Engineer: The target is a DUF4440 domain-containing protein from Gammaproteobacteria.

Target sequence: MHSYNTRQNPDVVTRLLHPSFREVGRSGNRFDYEETLASLKGEANSAGLIHSQDYECIELEPYTQLLLYKSAWVDESCVISTFTQCSSIWVFTGQSWQMQYHQGTPCASFEFVSAVVG

Starting minibinder sequence: VRLSAEDVAEVQRLVRAGYDDPEIRRRALAYLRRAFRRRGLSREQAERAAIAFYDTPALLAARRQPR

Predicted complex (target, then binder):
């Protein structure tokens, strides 16, 4: 599980993030493509998962999608924290869709619409 | 356009089972296209939305914390 997830994380992120990616995180700090890749290359053992729900997809242009959703962290003991309102902009580059922008804003807790079993 | 909790959950299960499996991707995209068409999107709109959406669960599965 750990080595499998670690091996997949760099490949997935490298392919799915646009080279001009920008992010404003929950702290209010800004991150670019290289900073995001560097943080994911760490060997952190993910003992939980990111839950997400309440997705809305808005087509800004035929090749530009805005996704809105909520997320939260669920640890091994099913304790829920880090509630976040998320927005992402995906662009089609001619071959694939890549995320060019993400913003996460801390928000109040919300009820899960489906059970999360650790 | 909004997706139901059930549709989101189904796609999330498929992505976790095999994001890079071509057959699972095909099934998930077909599922998403139908879900978006039920919400009133045209065929072309549903195709674009399905592809853009499919990758979000995979990216979230690769991350360690919400950002």
């Amino acid at each position: 599980m750990h080595s499998y997830n670690t091996r997949q994380n760099p490949d997935v992120v490298t392919r799915l993030l646009h080279p001009s990616f920008r992010e404003v995180g929950r702290s209010g700090n800004r991150f670019d493509y290289e900073e995001t890749l560097a943080s994911l290359k760490g060997e952190a053992n993910s003992a939980g998962l990111i839950h997400s729900q309440d997705y809305e997809c808005i087509e800004l242009e035929p090749y530009t999608q805005l996704l809105l959703y909520k997320s939260a962290w669920v640890d091994e003991s099913c304790v829920i924290s880090t509630f976040t309102q998320c927005s992402s902009i995906w662009v089609f580059t001619g071959q694939s869709w890549q995320m060019q922008y993400h913003q996460g804003t801390p928000c109040a807790s919300f009820e899960f619409v489906s059970a999360v079993v650790g | 356009v909004r997706l139901s909790a059930e549709d989101v959950a189904e796609v999330q299960r498929l992505v976790r089972a095999g994001y890079d499996d071509p057959e699972i991707r095909r099934r998930a995209l077909a599922y998403l296209r139908r879900a978006f068409r039920r919400r009133g999107l045209s065929r072309e709109q549903a195709e674009r939305a399905a592809i853009a959406f499919y990758d979000t669960p995979a990216l979230l599965a690769a991350r360690r914390q919400p950002r």

Analyst: Every structure and binding effect here is computed, not measured.

Engineer: Is the binder's Y19Q variant a poorer binder than the starting design, our first reference?

Analyst: Yes, it is predicted to be a much poorer one. Binder Y19 sits in a loop and rests against target V12. With glutamine there, the binder cannot be placed reliably on the target. The aromatic ring may support the interface or the loop's own shape. Y19 stays.

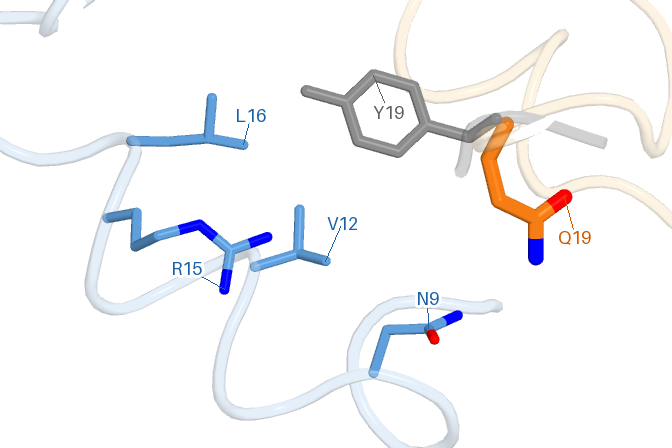
Y19Q with target N9, V12, R15 and L16, the old side chain in gray, the new one in orange and the target's residues in blue. The close-ups each come from a single predicted structure, whose polar contacts are dashed; the text counts only contacts that most of the models share.

Engineer: Should D55N be considered a gain-of-binding variant?

Analyst: Yes, it gains predicted binding. In helix 3, both side chains lie against target L16 and W90, and elsewhere binder Q65 picks up a contact with target E43. Asparagine is about the size of aspartate but neutral, so it is probably easier to bury beside these nonpolar residues. The D55N design becomes the reference.

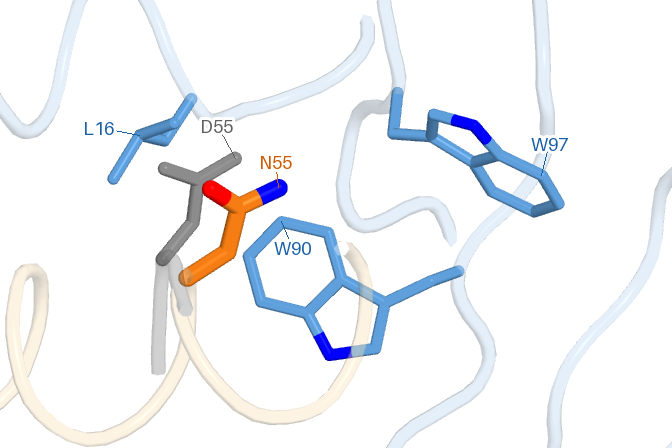
D55N with target L16, W90 and W97.

Engineer: Could A58Q give the binder a tighter hold on the target?

Analyst: No, the modelled hold is far looser. Binder A58, in helix 3, only grazes target V12, and the glutamine variant has no dependable binding arrangement. A longer polar side chain may not fit here, though so faint a contact does not establish the cause. A58 is kept.

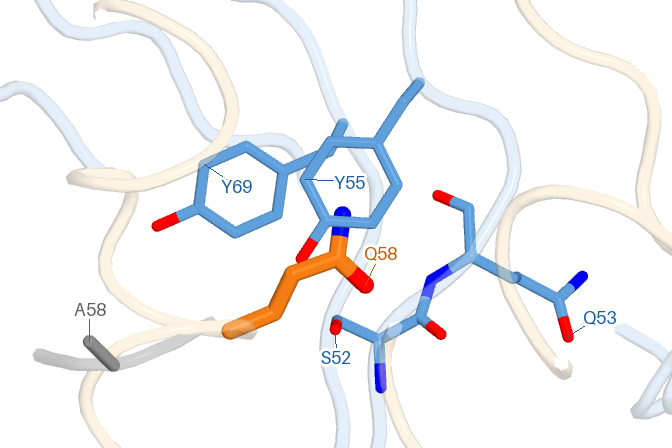
A58Q laid onto the earlier design's pose, with target S52, Q53, Y55 and Y69.

Engineer: Judge the L3K variant: does binding to the target drop?

Analyst: Yes, predicted binding drops sharply. Binder L3, in the N-terminal loop, makes only light contact with target Y55, and with lysine no convincing complex emerges. That contact hardly explains the loss. Leucine might help seat the loop against the rest of the binder, a job ill suited to a charge. The reference is unchanged.

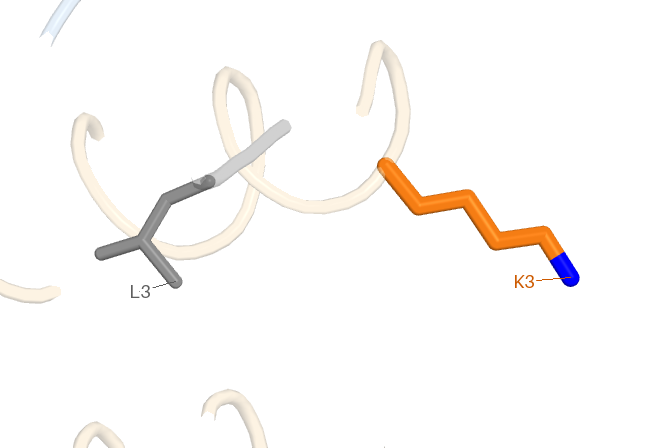
L3K laid onto the earlier design's pose, with no target residue close enough to be drawn.

Engineer: Is the G18L variant a poorer binder than the reference?

Analyst: Yes, far poorer in the prediction. Neither residue keeps a consistent contact with the target from this loop position, so the contacts offer no explanation. Glycine can adopt backbone angles that strain other residues, and the loop may depend on that. G18 remains.

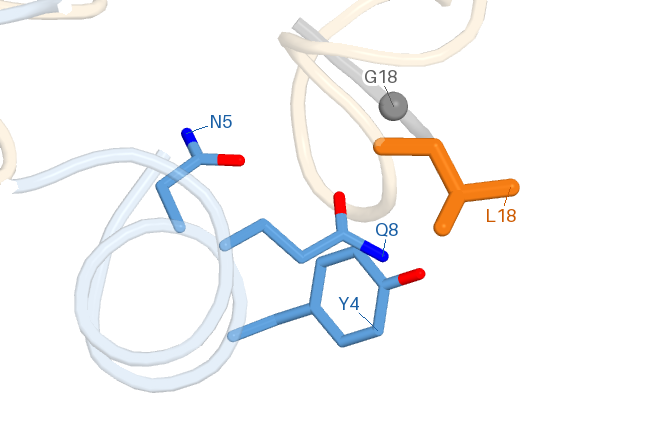
G18L with target Y4, N5 and Q8.

Engineer: Should V1K be considered a gain-of-binding variant?

Analyst: No, it is predicted to lose a great deal of binding. The binder's first residue keeps its backbone hydrogen bond with the backbone of target C57. However, binder F53 loses contact with that cysteine, and binder Q65 parts from target E43. Lysine may disturb how the binder sits even though the backbone pairing survives. Valine stays.

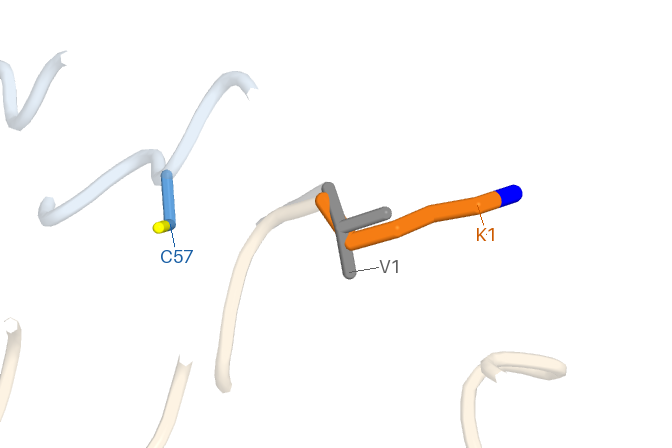
V1K with target C57.

Engineer: Could R63I tighten the binder's hold?

Analyst: No, a looser hold is expected. Binder R63, at the end of helix 3, lies against target L40 and forms a salt bridge with target E43, whereas isoleucine merely brushes target V13 and I50. Binder R64 also loses a backbone hydrogen bond to target E43, and binder R67 stops packing against target E23. Arginine's reach and charge appear to suit this acidic area, and it is retained.

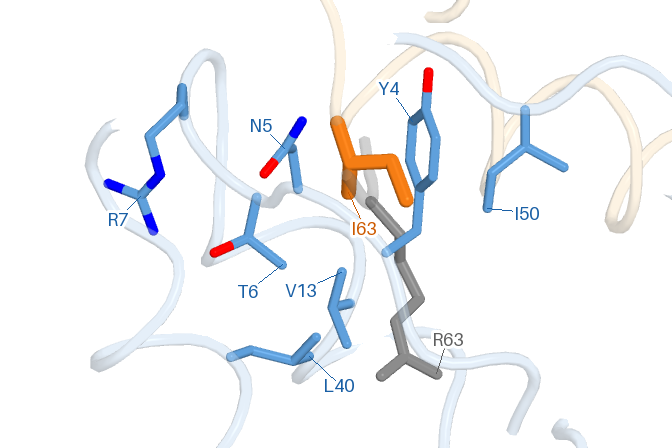
R63I with target residues including V13, L40 and I50.

Engineer: Judge A5F: does binding drop?

Analyst: Yes, computed binding drops. Binder A5, in helix 1, just reaches target V113, while phenylalanine makes fuller contact with it. The added packing does not account for the decline; perhaps the bulky ring carries a cost that outweighs it. The mutation is set aside.

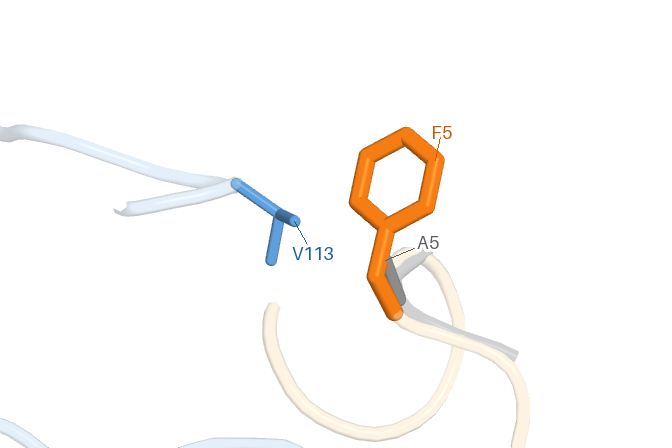
A5F with target V113.

Engineer: Is the R64G variant a poorer binder than the reference?

Analyst: No, it is predicted to be a better binder. In the C-terminal loop, binder R64 lies against target E43, S46 and W73, with a backbone hydrogen bond to E43. Glycine only skims target I50 and W73. Binder Q65, though, trades target E43 for W73, and binder R67 gains a hydrogen bond to target T36.

Farther away, binder Y19 and F53 lose their contacts with target V12 and C57, respectively. Glycine's small size and flexibility may let the tail settle well enough to offset the losses. The reference is now D55N/R64G.

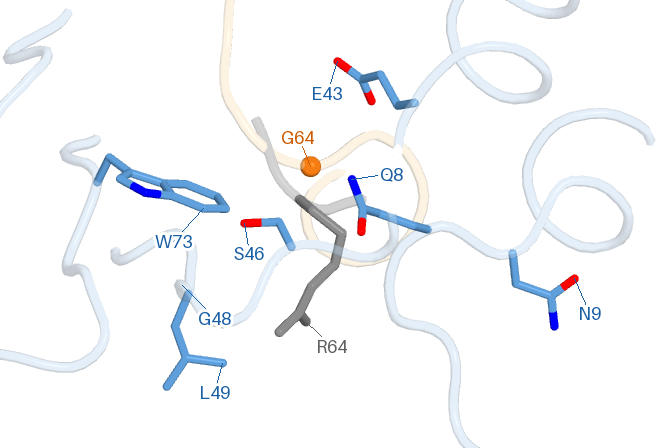
R64G with target residues including E43, S46 and W73.

Engineer: Should A61I count as a gain-of-binding variant?

Analyst: No, the predicted effect is neutral. Binder A61, in helix 3, contacts target R7 and shares a backbone hydrogen bond with target Q8. Isoleucine meets target T6 instead, while binder R63 gains a backbone hydrogen bond to target Q8. These exchanges seem to cancel, and the mutation is not carried forward.

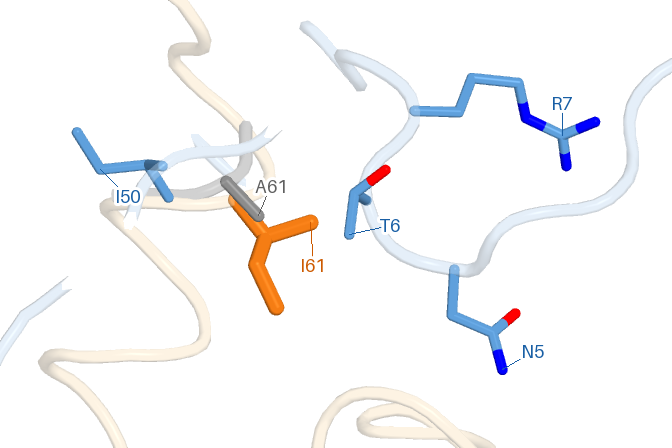
A61I with target N5, T6, R7 and I50.

Engineer: Could L59F give the binder a tighter hold?

Analyst: No, the modelled hold stays similar. From helix 3, binder L59 nestles among target V13, L16, L17, W90 and M99. Of these, phenylalanine keeps only L17 and M99, but binder F53 gains packing with target L67, and binder R67 with target T36. This greasy patch apparently accepts either hydrophobic side chain. The reference keeps leucine.

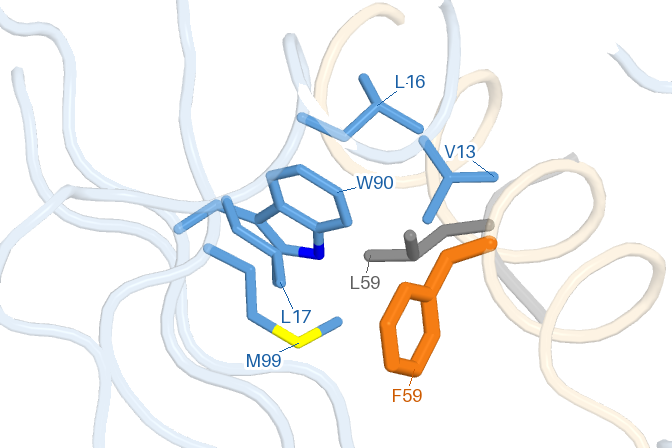
L59F with target V13, L16, L17, W90 and M99.

Engineer: Judge the A52E variant: does binding drop?

Analyst: Yes, it drops steeply in the prediction. Binder A52, in helix 3, fits against target Q65 and W90, and the glutamate variant finds no well-defined place on the target. A site suited to a methyl group probably lacks both the room and the water that a carboxylate needs. Alanine stays.

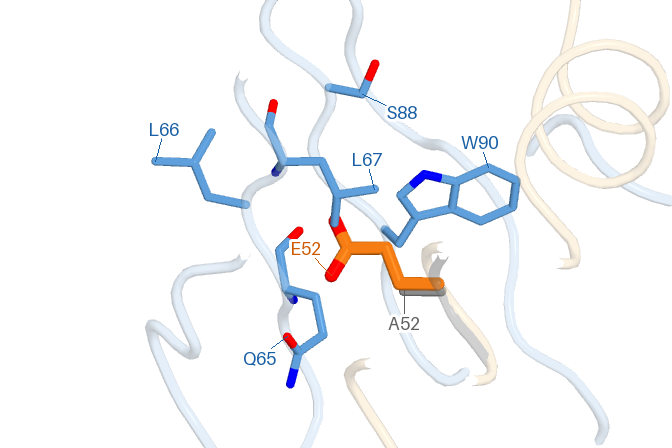
A52E laid onto the earlier design's pose, with target Q65, L66, L67, S88 and W90.

Engineer: Is R67S a poorer binder than the reference?

Analyst: Yes, it is expected to be poorer. The binder's terminal R67 makes a salt bridge with target E23, pairs backbones with target S27, lies against target F31 and hydrogen-bonds to target T36 and S39. Serine has only a glancing contact with target T6, and the binder shifts position.

Binder P66 leaves target I50, while binder Y19, F53 and R63 gain contacts with target V12, C57 and L40, respectively. These apparently cannot replace arginine as an anchor for the tail, so R67 remains.

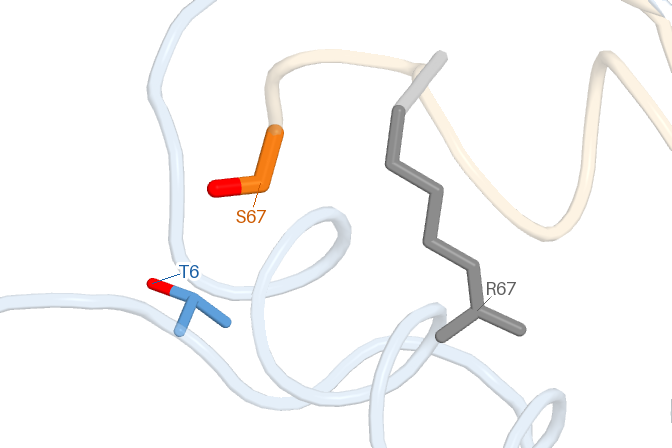
R67S with target T6, the old binder laid onto the new pose.

Engineer: Should F53R be considered a gain-of-binding variant?

Analyst: No, the predicted loss of binding is large. Binder F53, in helix 3, leans on target Y55, and arginine leaves the binder's placement uncertain. The likely problem is a charge where nonpolar surfaces meet. The reference stands.

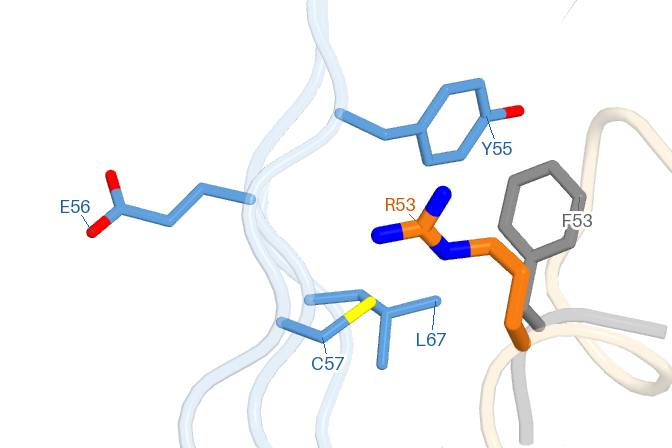
F53R laid onto the earlier design's pose, with target Y55, E56, C57 and L67.

Engineer: Could F53L give the binder a tighter hold?

Analyst: Yes, the computed hold is tighter. Leucine preserves the contact with target Y55, while binder A52 gains packing with target L67 and binder R67 adds a backbone hydrogen bond to target S27. A smaller side chain that is still hydrophobic may let helix 3 seat more closely. This step makes F53L/D55N/R64G the reference.

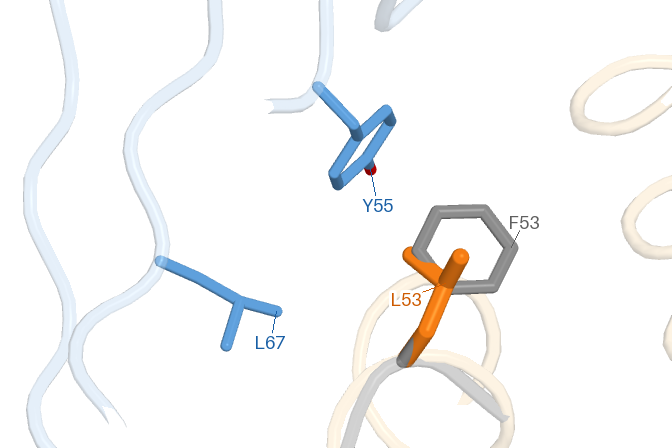
F53L with target Y55 and L67.

Engineer: Judge Q12T: does binding to the target drop?

Analyst: No, predicted binding holds steady. Binder Q12, in helix 1, hydrogen-bonds to both the backbone and the side chain of target S52. The shorter threonine has no lasting target contact, though binder Y19 gains one with target L16. That may compensate, or the hydrogen bonds may be worth little more than bonds to water. Q12 is kept.

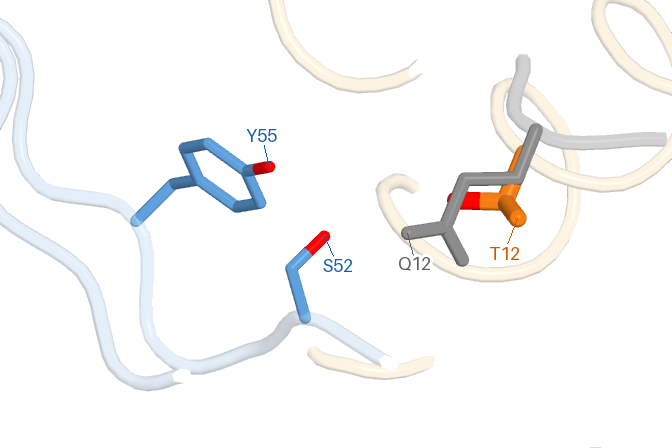
Q12T with target S52 and Y55.

Engineer: Is the R63E variant a poorer binder than the reference?

Analyst: Yes, it is modelled as poorer. In this reference, binder R63 forms a salt bridge from helix 3 to target E23. Glutamate loses it and only brushes target V13, L17, L40 and E43. Hydrogen bonds from binder T56 to target W90 and from binder R67 to target S39 also disappear. Since isoleucine was unfavorable too, losing the positive charge is a plausible shared cause, with repulsion a possible addition here. R63 stays.

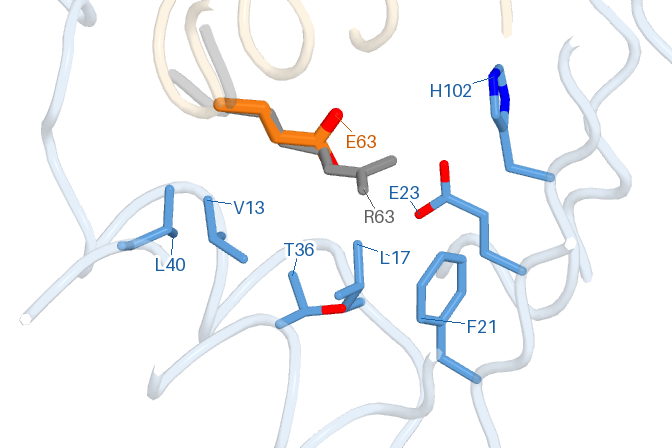
R63E with target residues including V13, L17, E23 and L40.

Engineer: Which design comes out best overall?

Analyst: F53L/D55N/R64G, which is predicted to bind far better than the starting design and has a confidently modelled interface.

Final sequence: VRLSAEDVAEVQRLVRAGYDDPEIRRRALAYLRRAFRRRGLSREQAERAAIALYNTPALLAARGQPR

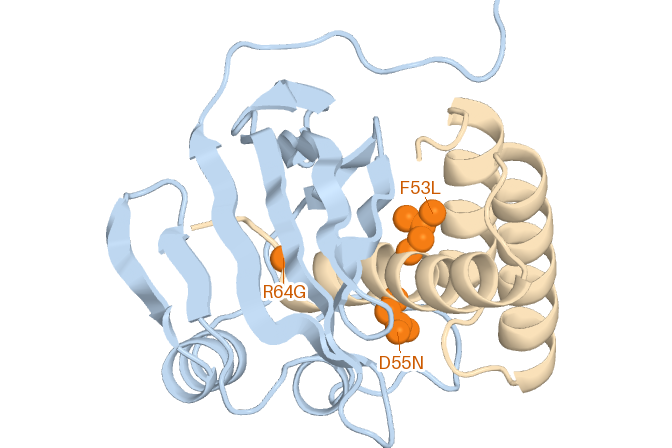
The whole final complex, with the target pale blue, the binder pale orange and the changes F53L/D55N/R64G as orange spheres.

Engineer: What does this target want from a binder?

Analyst: The predictions favor a helix with an uncharged central face against the target's hydrophobic surface. Binder A52, N55, T56 and L59 gather around target W90, while binder I51, L53 and L60 meet target W97, Y55 and Y69, respectively. Among the residues tried, the preferences are small alanine at 52, leucine over phenylalanine at 53, neutral asparagine at 55, and either leucine or phenylalanine at 59.

Around that core, the modelled interface pairs binder arginines with target glutamates: R2 with E56, R48 with E59, and R63 and R67 with E23. Only the latter two arginines were varied, and both are worth keeping. Glycine is favored at binder position 64, probably because it frees the tail. At the other end, binder V1 and L3 pair their backbones with the target strand at C57 and Y55, and both are favored over lysine.

The predictions argue against a charge at binder positions 52 and 53, added bulk at 5 and 58, leucine in place of G18, and glutamine in place of Y19. Binder positions 12 and 61 look more tolerant, though each has only one substitution to judge by.